# Antibody recognition of a glutaredoxin family protein

The target was a glutaredoxin family protein from an Acidimicrobiia bacterium.

Target sequence: MSTVPLGIEFVTRKGCPLCDEALPTVRSVASSLGVPVNLRDVDEDPALVDLSDRVPVVLSASGQVLAEGEISSIGLWFRLAMGRLAGF

Starting antibody Fv, numbered sequentially along each chain: VH: QVQLVQSGAEVKKPGASVKVSCKASGYTFTNDLVSWVRQAPGQGLEWMGWIFTYIGKTSYNQKLQGRVTMTTDTSTSTAYMELRSLRSDDTAVYYCARNPVNPEEPVHYWGQGTLVTVSS VL: DIVMTQSPDSLAVSLGERATINCKSSQSLFDPDFNINYLTWYQQKPGQPPKLLIYWASNRASGVPDRFSGSGSGTDFTLTISSLQAEDVAVYYCQSTHNYGATFGQGTKLEIK

All structures and effects on binding described here were a model's estimates, not measurements.

## 1. Light-chain Tyr100

The first mutant changed light-chain tyrosine 100 to asparagine, replacing a CDR-L3 ring that lay against target Phe78. The mutation was predicted to boost binding. Asn100 made no lasting contact, but neighboring light-chain Asn99 now met Phe78, so the smaller residue may have let the loop settle differently. This mutant became the template, the best design so far and the basis for further mutation.

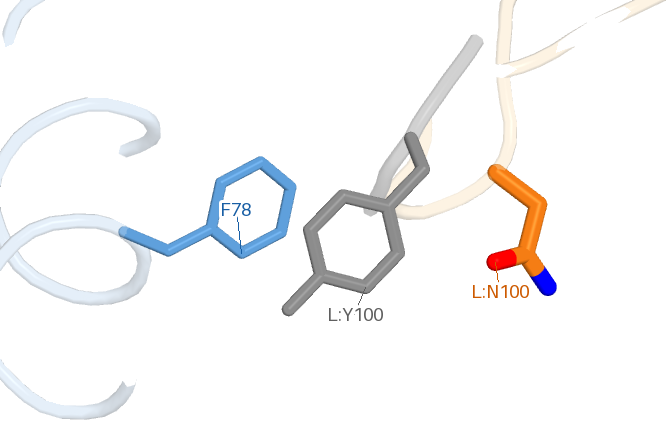
Light-chain tyrosine 100 to asparagine near Phe78, with the old side chain gray, the new one orange and the target blue. Here and below, any dashes link polar atoms that lie close in one sampled model; a bond that most other predictions lack is treated as absent in the text.

## 2. Light-chain Pro32, Thr97 and Asn100

Three light-chain mutations came together: proline 32 to serine, threonine 97 to serine and asparagine 100 back to tyrosine. Pro32 had grazed target Ser62 and Gln64, Thr97 had packed against target Phe88 and hydrogen-bonded to its backbone, and Asn100 had no stable partner. By the model, the mutant was far less likely to bind. It could not be placed reliably on the target, leaving the cause open.

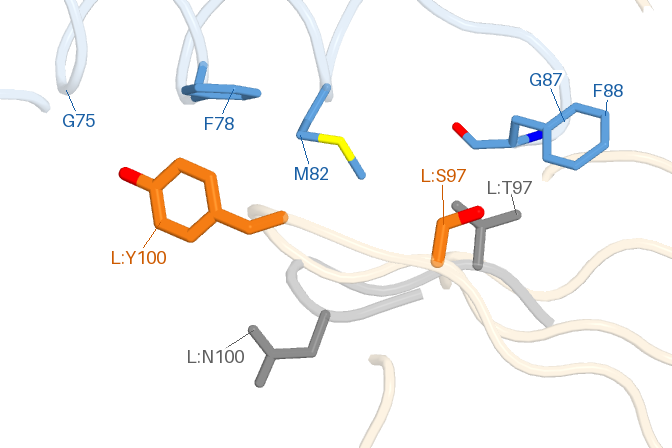
Light-chain threonine 97 to serine and asparagine 100 to tyrosine, with target Phe78, Met82, Gly87 and Phe88.

## 3. Light-chain Pro32

Light-chain proline 32 to serine was next tried alone, at the CDR-L1 position that brushed target Ser62 and Gln64. It was predicted to be deleterious. Serine brushed the same residues, so contacts offered no explanation. Proline restricts the backbone and may have held the loop in shape.

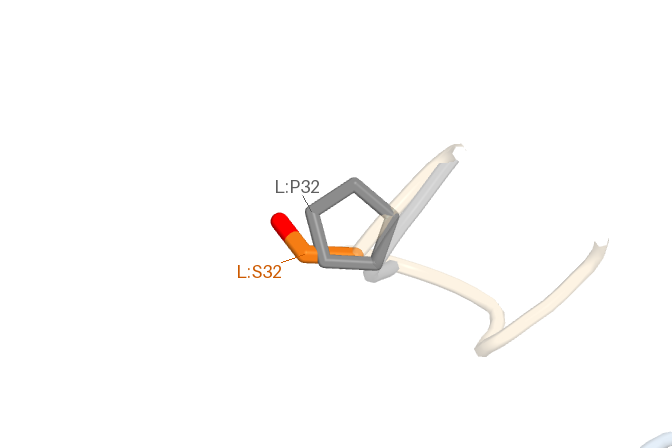
Light-chain proline 32 to serine, with no target residue near enough to draw.

## 4. Heavy-chain His108

In CDR-H3, heavy-chain histidine 108 was changed to asparagine. The histidine had hydrogen-bonded to the backbone of target Ala86 and rested against Gly87 and Phe88. The model predicted diminished binding. Asn108 only skimmed Ala86 and Phe88, and although heavy-chain Asn99 gained a bond to Ala86, light-chain Asp31 lost its salt bridge to target Arg79. A small amide probably could not replace the ring's packing against the target's C-terminal tail.

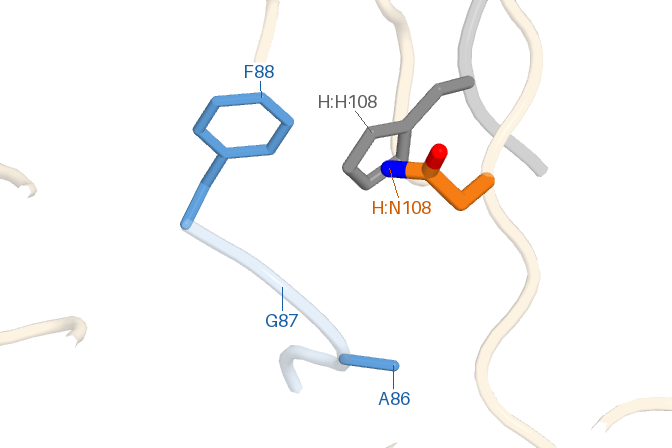
Heavy-chain histidine 108 to asparagine, with target Ala86, Gly87 and Phe88.

## 5. Light-chain Tyr55

Light-chain tyrosine 55 to aspartate replaced a framework residue that packed against target Ala86. This was predicted to be severely harmful, and no dependable complex emerged. A short, charged side chain was presumably a poor substitute for an aromatic surface beside alanine's methyl group.

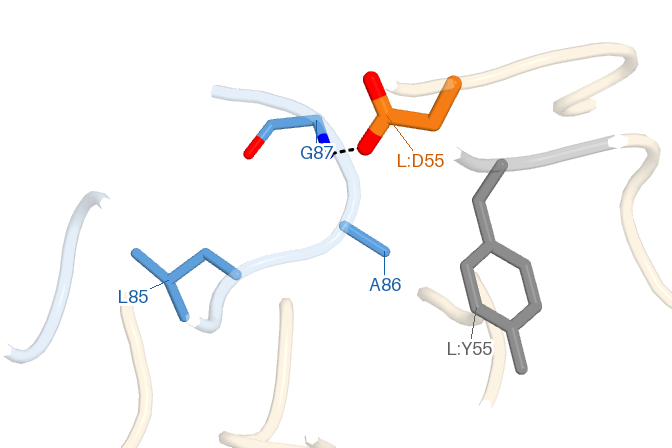
Light-chain tyrosine 55 to aspartate, with target Leu85, Ala86 and Gly87.

## 6. Heavy-chain Leu33 and Lys57, light-chain Tyr38

This mutant combined heavy-chain leucine 33 to phenylalanine, heavy-chain lysine 57 to arginine and light-chain tyrosine 38 to threonine. On the target, Leu33 had touched Leu85, Lys57 had touched Phe78, and Tyr38 had packed on Met82 while hydrogen-bonding to its backbone.

The combination was predicted to diminish binding. Phe33 reached Trp77 and Phe78 as well as Leu85, and Arg57 stayed on Phe78, but Thr38 lost hold of Met82. Threonine was probably too short, although the mutations could not be judged separately.

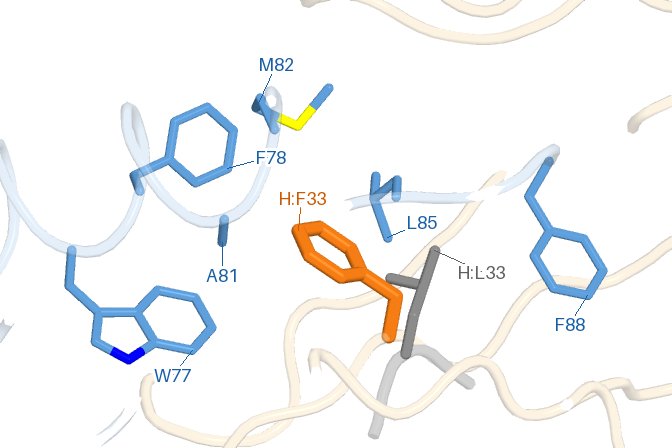
Heavy-chain leucine 33 to phenylalanine, with target Trp77, Phe78, Met82 and Leu85.

## 7. Heavy-chain Asn102

Heavy-chain asparagine 102 to aspartate altered a CDR-H3 residue that hydrogen-bonded to target Arg84 and both packed on target Leu33 and bonded to its backbone. The change was predicted to be neutral and was not kept. Asp102 formed a salt bridge with Arg84 but gave up Leu33, and the gain and loss may have canceled.

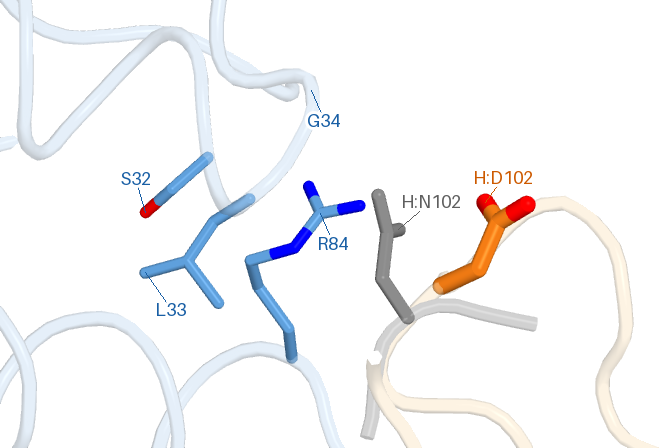
Heavy-chain asparagine 102 to aspartate, with target Leu33 and Arg84.

## 8. Heavy-chain Phe52 and His108, light-chain Tyr38

Heavy-chain phenylalanine 52 to methionine and histidine 108 to asparagine were joined by light-chain tyrosine 38 to arginine. Phe52, in CDR-H2, had lain against target Trp77, Phe78 and Leu85. His108 had held the target's tail, and Tyr38 its Met82.

A large drop in binding was predicted. Met52 kept Trp77 and Phe78 but not Leu85, and Arg38 reproduced tyrosine's contacts. Asn108 hardly reached the tail, and the salt bridge between light-chain Asp31 and target Arg79 vanished. Both effects echoed mutant 4, making Asn108 a plausible contributor.

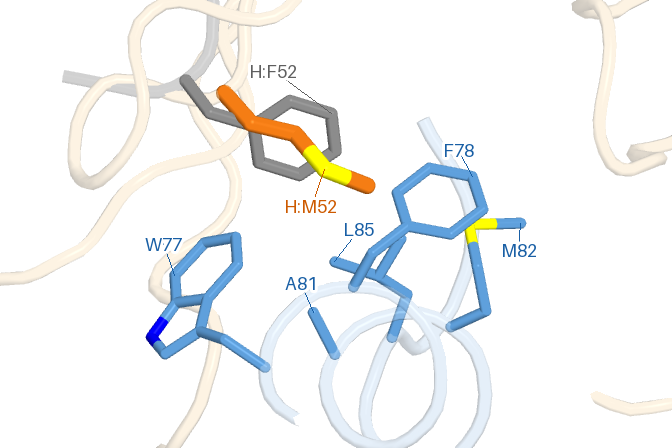
Heavy-chain phenylalanine 52 to methionine, with target Trp77, Phe78 and Leu85.

## 9. Light-chain Tyr38, Thr97 and Asn99

The light chain received tyrosine 38 to phenylalanine, threonine 97 to arginine and asparagine 99 to histidine. The original residues had contacted target Met82, Phe88 and Phe78, respectively. The set was predicted to be harmful. Arg97 hydrogen-bonded to the backbone at Met82, Leu85 and Gly87, but Phe38 and His99 made only glancing contacts. Without a hydroxyl, Phe38 could not bond to Met82, which may have been part of the cost.

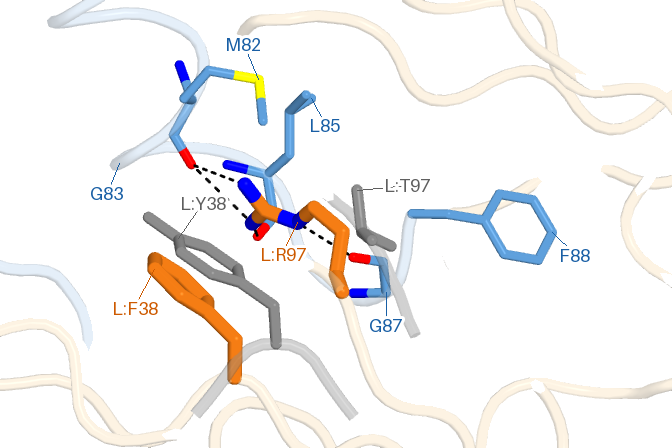
Light-chain threonine 97 to arginine and tyrosine 38 to phenylalanine, with target Met82, Leu85, Gly87 and Phe88.

## 10. Heavy-chain Pro100 and Asn102, light-chain Tyr55

Heavy-chain proline 100 to valine and asparagine 102 to arginine accompanied light-chain tyrosine 55 to aspartate. Pro100 had grazed target Leu85, Asn102 had linked target Leu33 and Arg84, and Tyr55 had covered Ala86. The model judged binding much less likely and found no trustworthy arrangement. Asp55 alone had done the same and may have sufficed, though Arg102 could also have repelled Arg84.

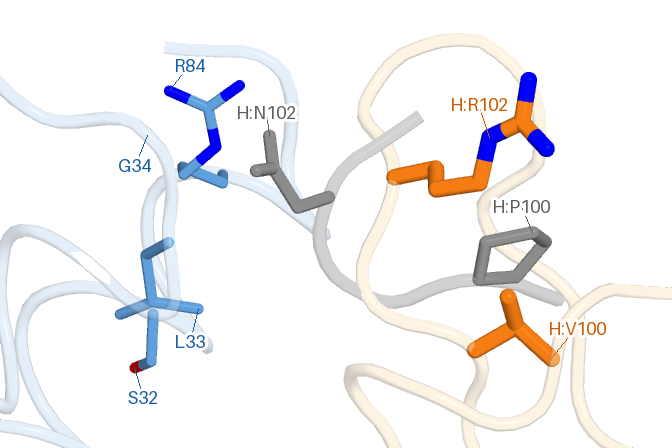
Heavy-chain asparagine 102 to arginine and proline 100 to valine, with target Leu33 and Arg84.

## 11. Heavy-chain Phe52 and Pro103, light-chain Tyr38

Heavy-chain phenylalanine 52 to methionine and light-chain tyrosine 38 to arginine returned, now with heavy-chain proline 103 to serine. Pro103 had only skirted target Arg84, while Phe52 had packed on target Trp77, Phe78 and Leu85, and Tyr38 had gripped Met82.

The mutant was predicted to be beneficial and became the new template. Met52 and Arg38 made the same contacts as in mutant 8. Ser103 hydrogen-bonded to Arg84 through its own backbone, perhaps helped by the removal of proline's constraints, while heavy-chain Asn102 lost its bond to that residue. Heavy-chain Trp47 gained a bond to the backbone of target Phe88. The contrast with mutant 8 lay in adding Ser103 and retaining His108, so neither could take sole credit.

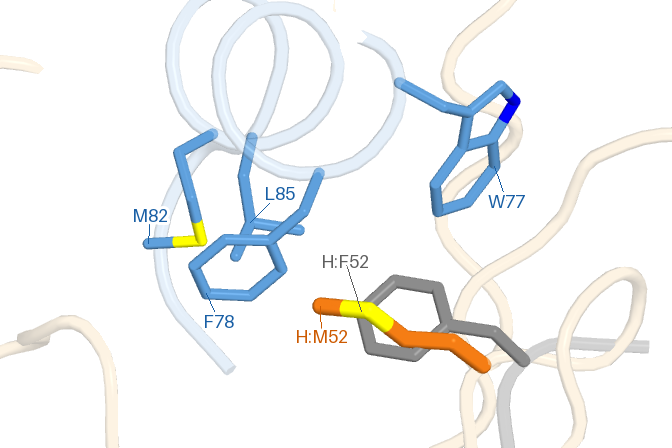
Heavy-chain phenylalanine 52 to methionine, with target Trp77, Phe78, Met82 and Leu85.

## 12. Heavy-chain Lys57

Heavy-chain lysine 57 to glutamate reversed the charge of a CDR-H2 residue that now just reached target Phe78. Binding was predicted to diminish sharply. Glu57 found no steady partner, and in CDR-H3, Val101 and Asn102 lost target Leu33 while Ser103 lost Arg84. Lysine's faint contact could not explain so large an effect, and the charge reversal may have shifted the whole fit.

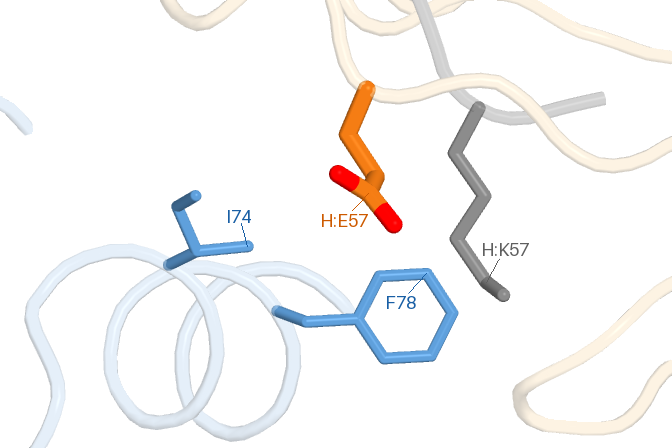
Heavy-chain lysine 57 to glutamate, with target Ile74 and Phe78.

## 13. Light-chain Thr97

Light-chain threonine 97 to serine removed a methyl group from a residue that, in this template, packed on target Gly87 and hydrogen-bonded to its backbone. The model rated the mutant less likely to bind. Ser97 kept the packing but lost the bond, suggesting that threonine's branch had helped orient its hydroxyl.

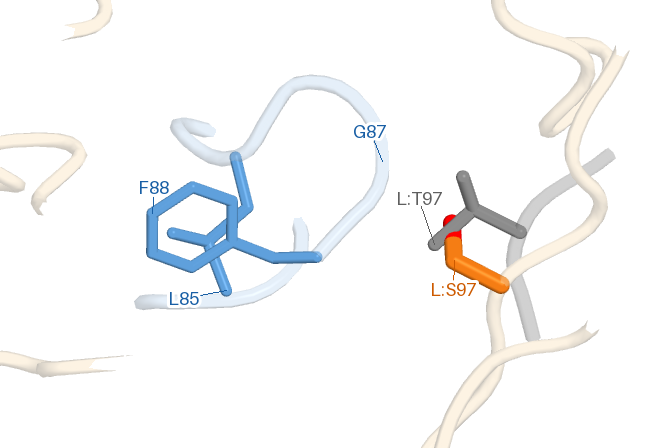
Light-chain threonine 97 to serine, with target Leu85, Gly87 and Phe88.

## 14. Heavy-chain Asn31 and Ile55, light-chain Asn35

Here the mutations were heavy-chain asparagine 31 to aspartate, heavy-chain isoleucine 55 to glutamate and light-chain asparagine 35 to alanine. Asn31 had hydrogen-bonded to target Trp77 and the Ser32 backbone, Ile55 had packed on target Ile74 and Trp77, and Asn35 had brushed target Ser62.

Together they were predicted to be deleterious. Asp31 touched Trp77 without either bond, Glu55 retained only Ile74, and Ala35 made no persistent contact. Carboxylates probably suited this hydrophobic helix face poorly, though no mutation was isolated.

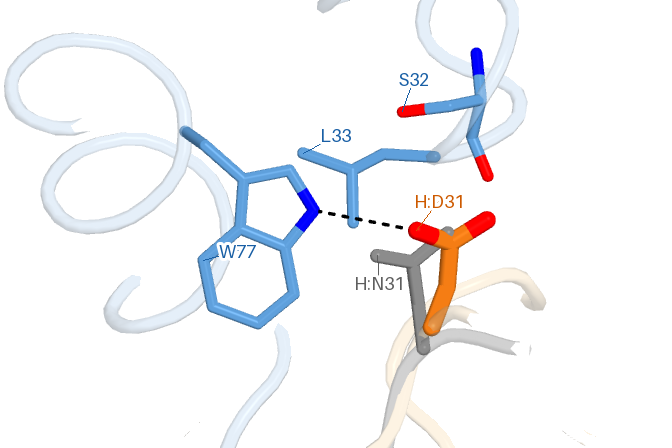
Heavy-chain asparagine 31 to aspartate, with target Ser32, Leu33 and Trp77.

## 15. Heavy-chain Ser103 and His108, light-chain His98

Heavy-chain serine 103 to threonine and histidine 108 to asparagine were combined with light-chain histidine 98 to leucine. Ser103 had bonded to target Arg84, His108 had bonded to Ala86 and packed on Phe88, and His98 had grazed Met82. The prediction was for diminished binding. Thr103 and Leu98 preserved their predecessors' contacts, while Asn108 kept the Ala86 bond but lost Phe88, again hinting that the ring's packing mattered.

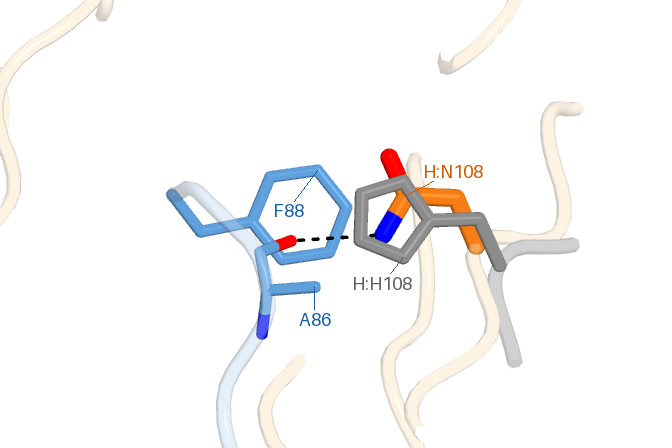
Heavy-chain histidine 108 to asparagine, with target Ala86 and Phe88.

## What the predictions favored

The best design was mutant 11, carrying heavy-chain Met52 and Ser103 and light-chain Arg38 and Asn100. It was predicted to bind far better than the starting antibody, with moderate confidence in the modeled interface.

Final sequence: VH: QVQLVQSGAEVKKPGASVKVSCKASGYTFTNDLVSWVRQAPGQGLEWMGWIMTYIGKTSYNQKLQGRVTMTTDTSTSTAYMELRSLRSDDTAVYYCARNPVNSEEPVHYWGQGTLVTVSS VL: DIVMTQSPDSLAVSLGERATINCKSSQSLFDPDFNINRLTWYQQKPGQPPKLLIYWASNRASGVPDRFSGSGSGTDFTLTISSLQAEDVAVYYCQSTHNNGATFGQGTKLEIK

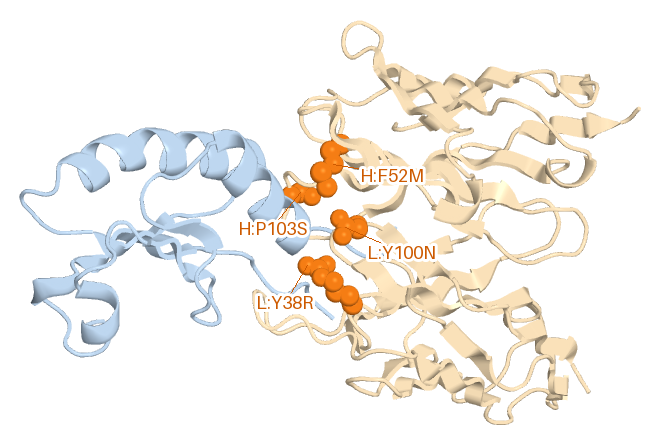
The final complex, with the target pale blue, the antibody pale orange and the mutated side chains as orange spheres.

The predictions favored enclosing the target's tail, Leu85 to Phe88, between both chains. Heavy-chain Leu33, Trp50 and His108 and light-chain Tyr55 supplied hydrophobic or ring surfaces, while His108 and light-chain Gln95 and Thr97 hydrogen-bonded to the tail's backbone.

On the adjoining helix, target Ile74, Trp77 and Phe78 suited nonpolar partners such as heavy-chain Met52 and Ile55, with a neutral amide at heavy-chain 31. Target Met82 appeared to prefer a long hydrogen-bond donor at light-chain 38, either tyrosine or arginine. Target Arg79 paired with light-chain Asp33, whereas Arg84 was served by the CDR-H3 backbone, and an earlier salt bridge to it brought no predicted gain.

The model preferred asparagine to tyrosine at light-chain 100. It disfavored acids at light-chain 55 and heavy-chain 57, asparagine at heavy-chain 108, and serine in place of light-chain Pro32 or Thr97.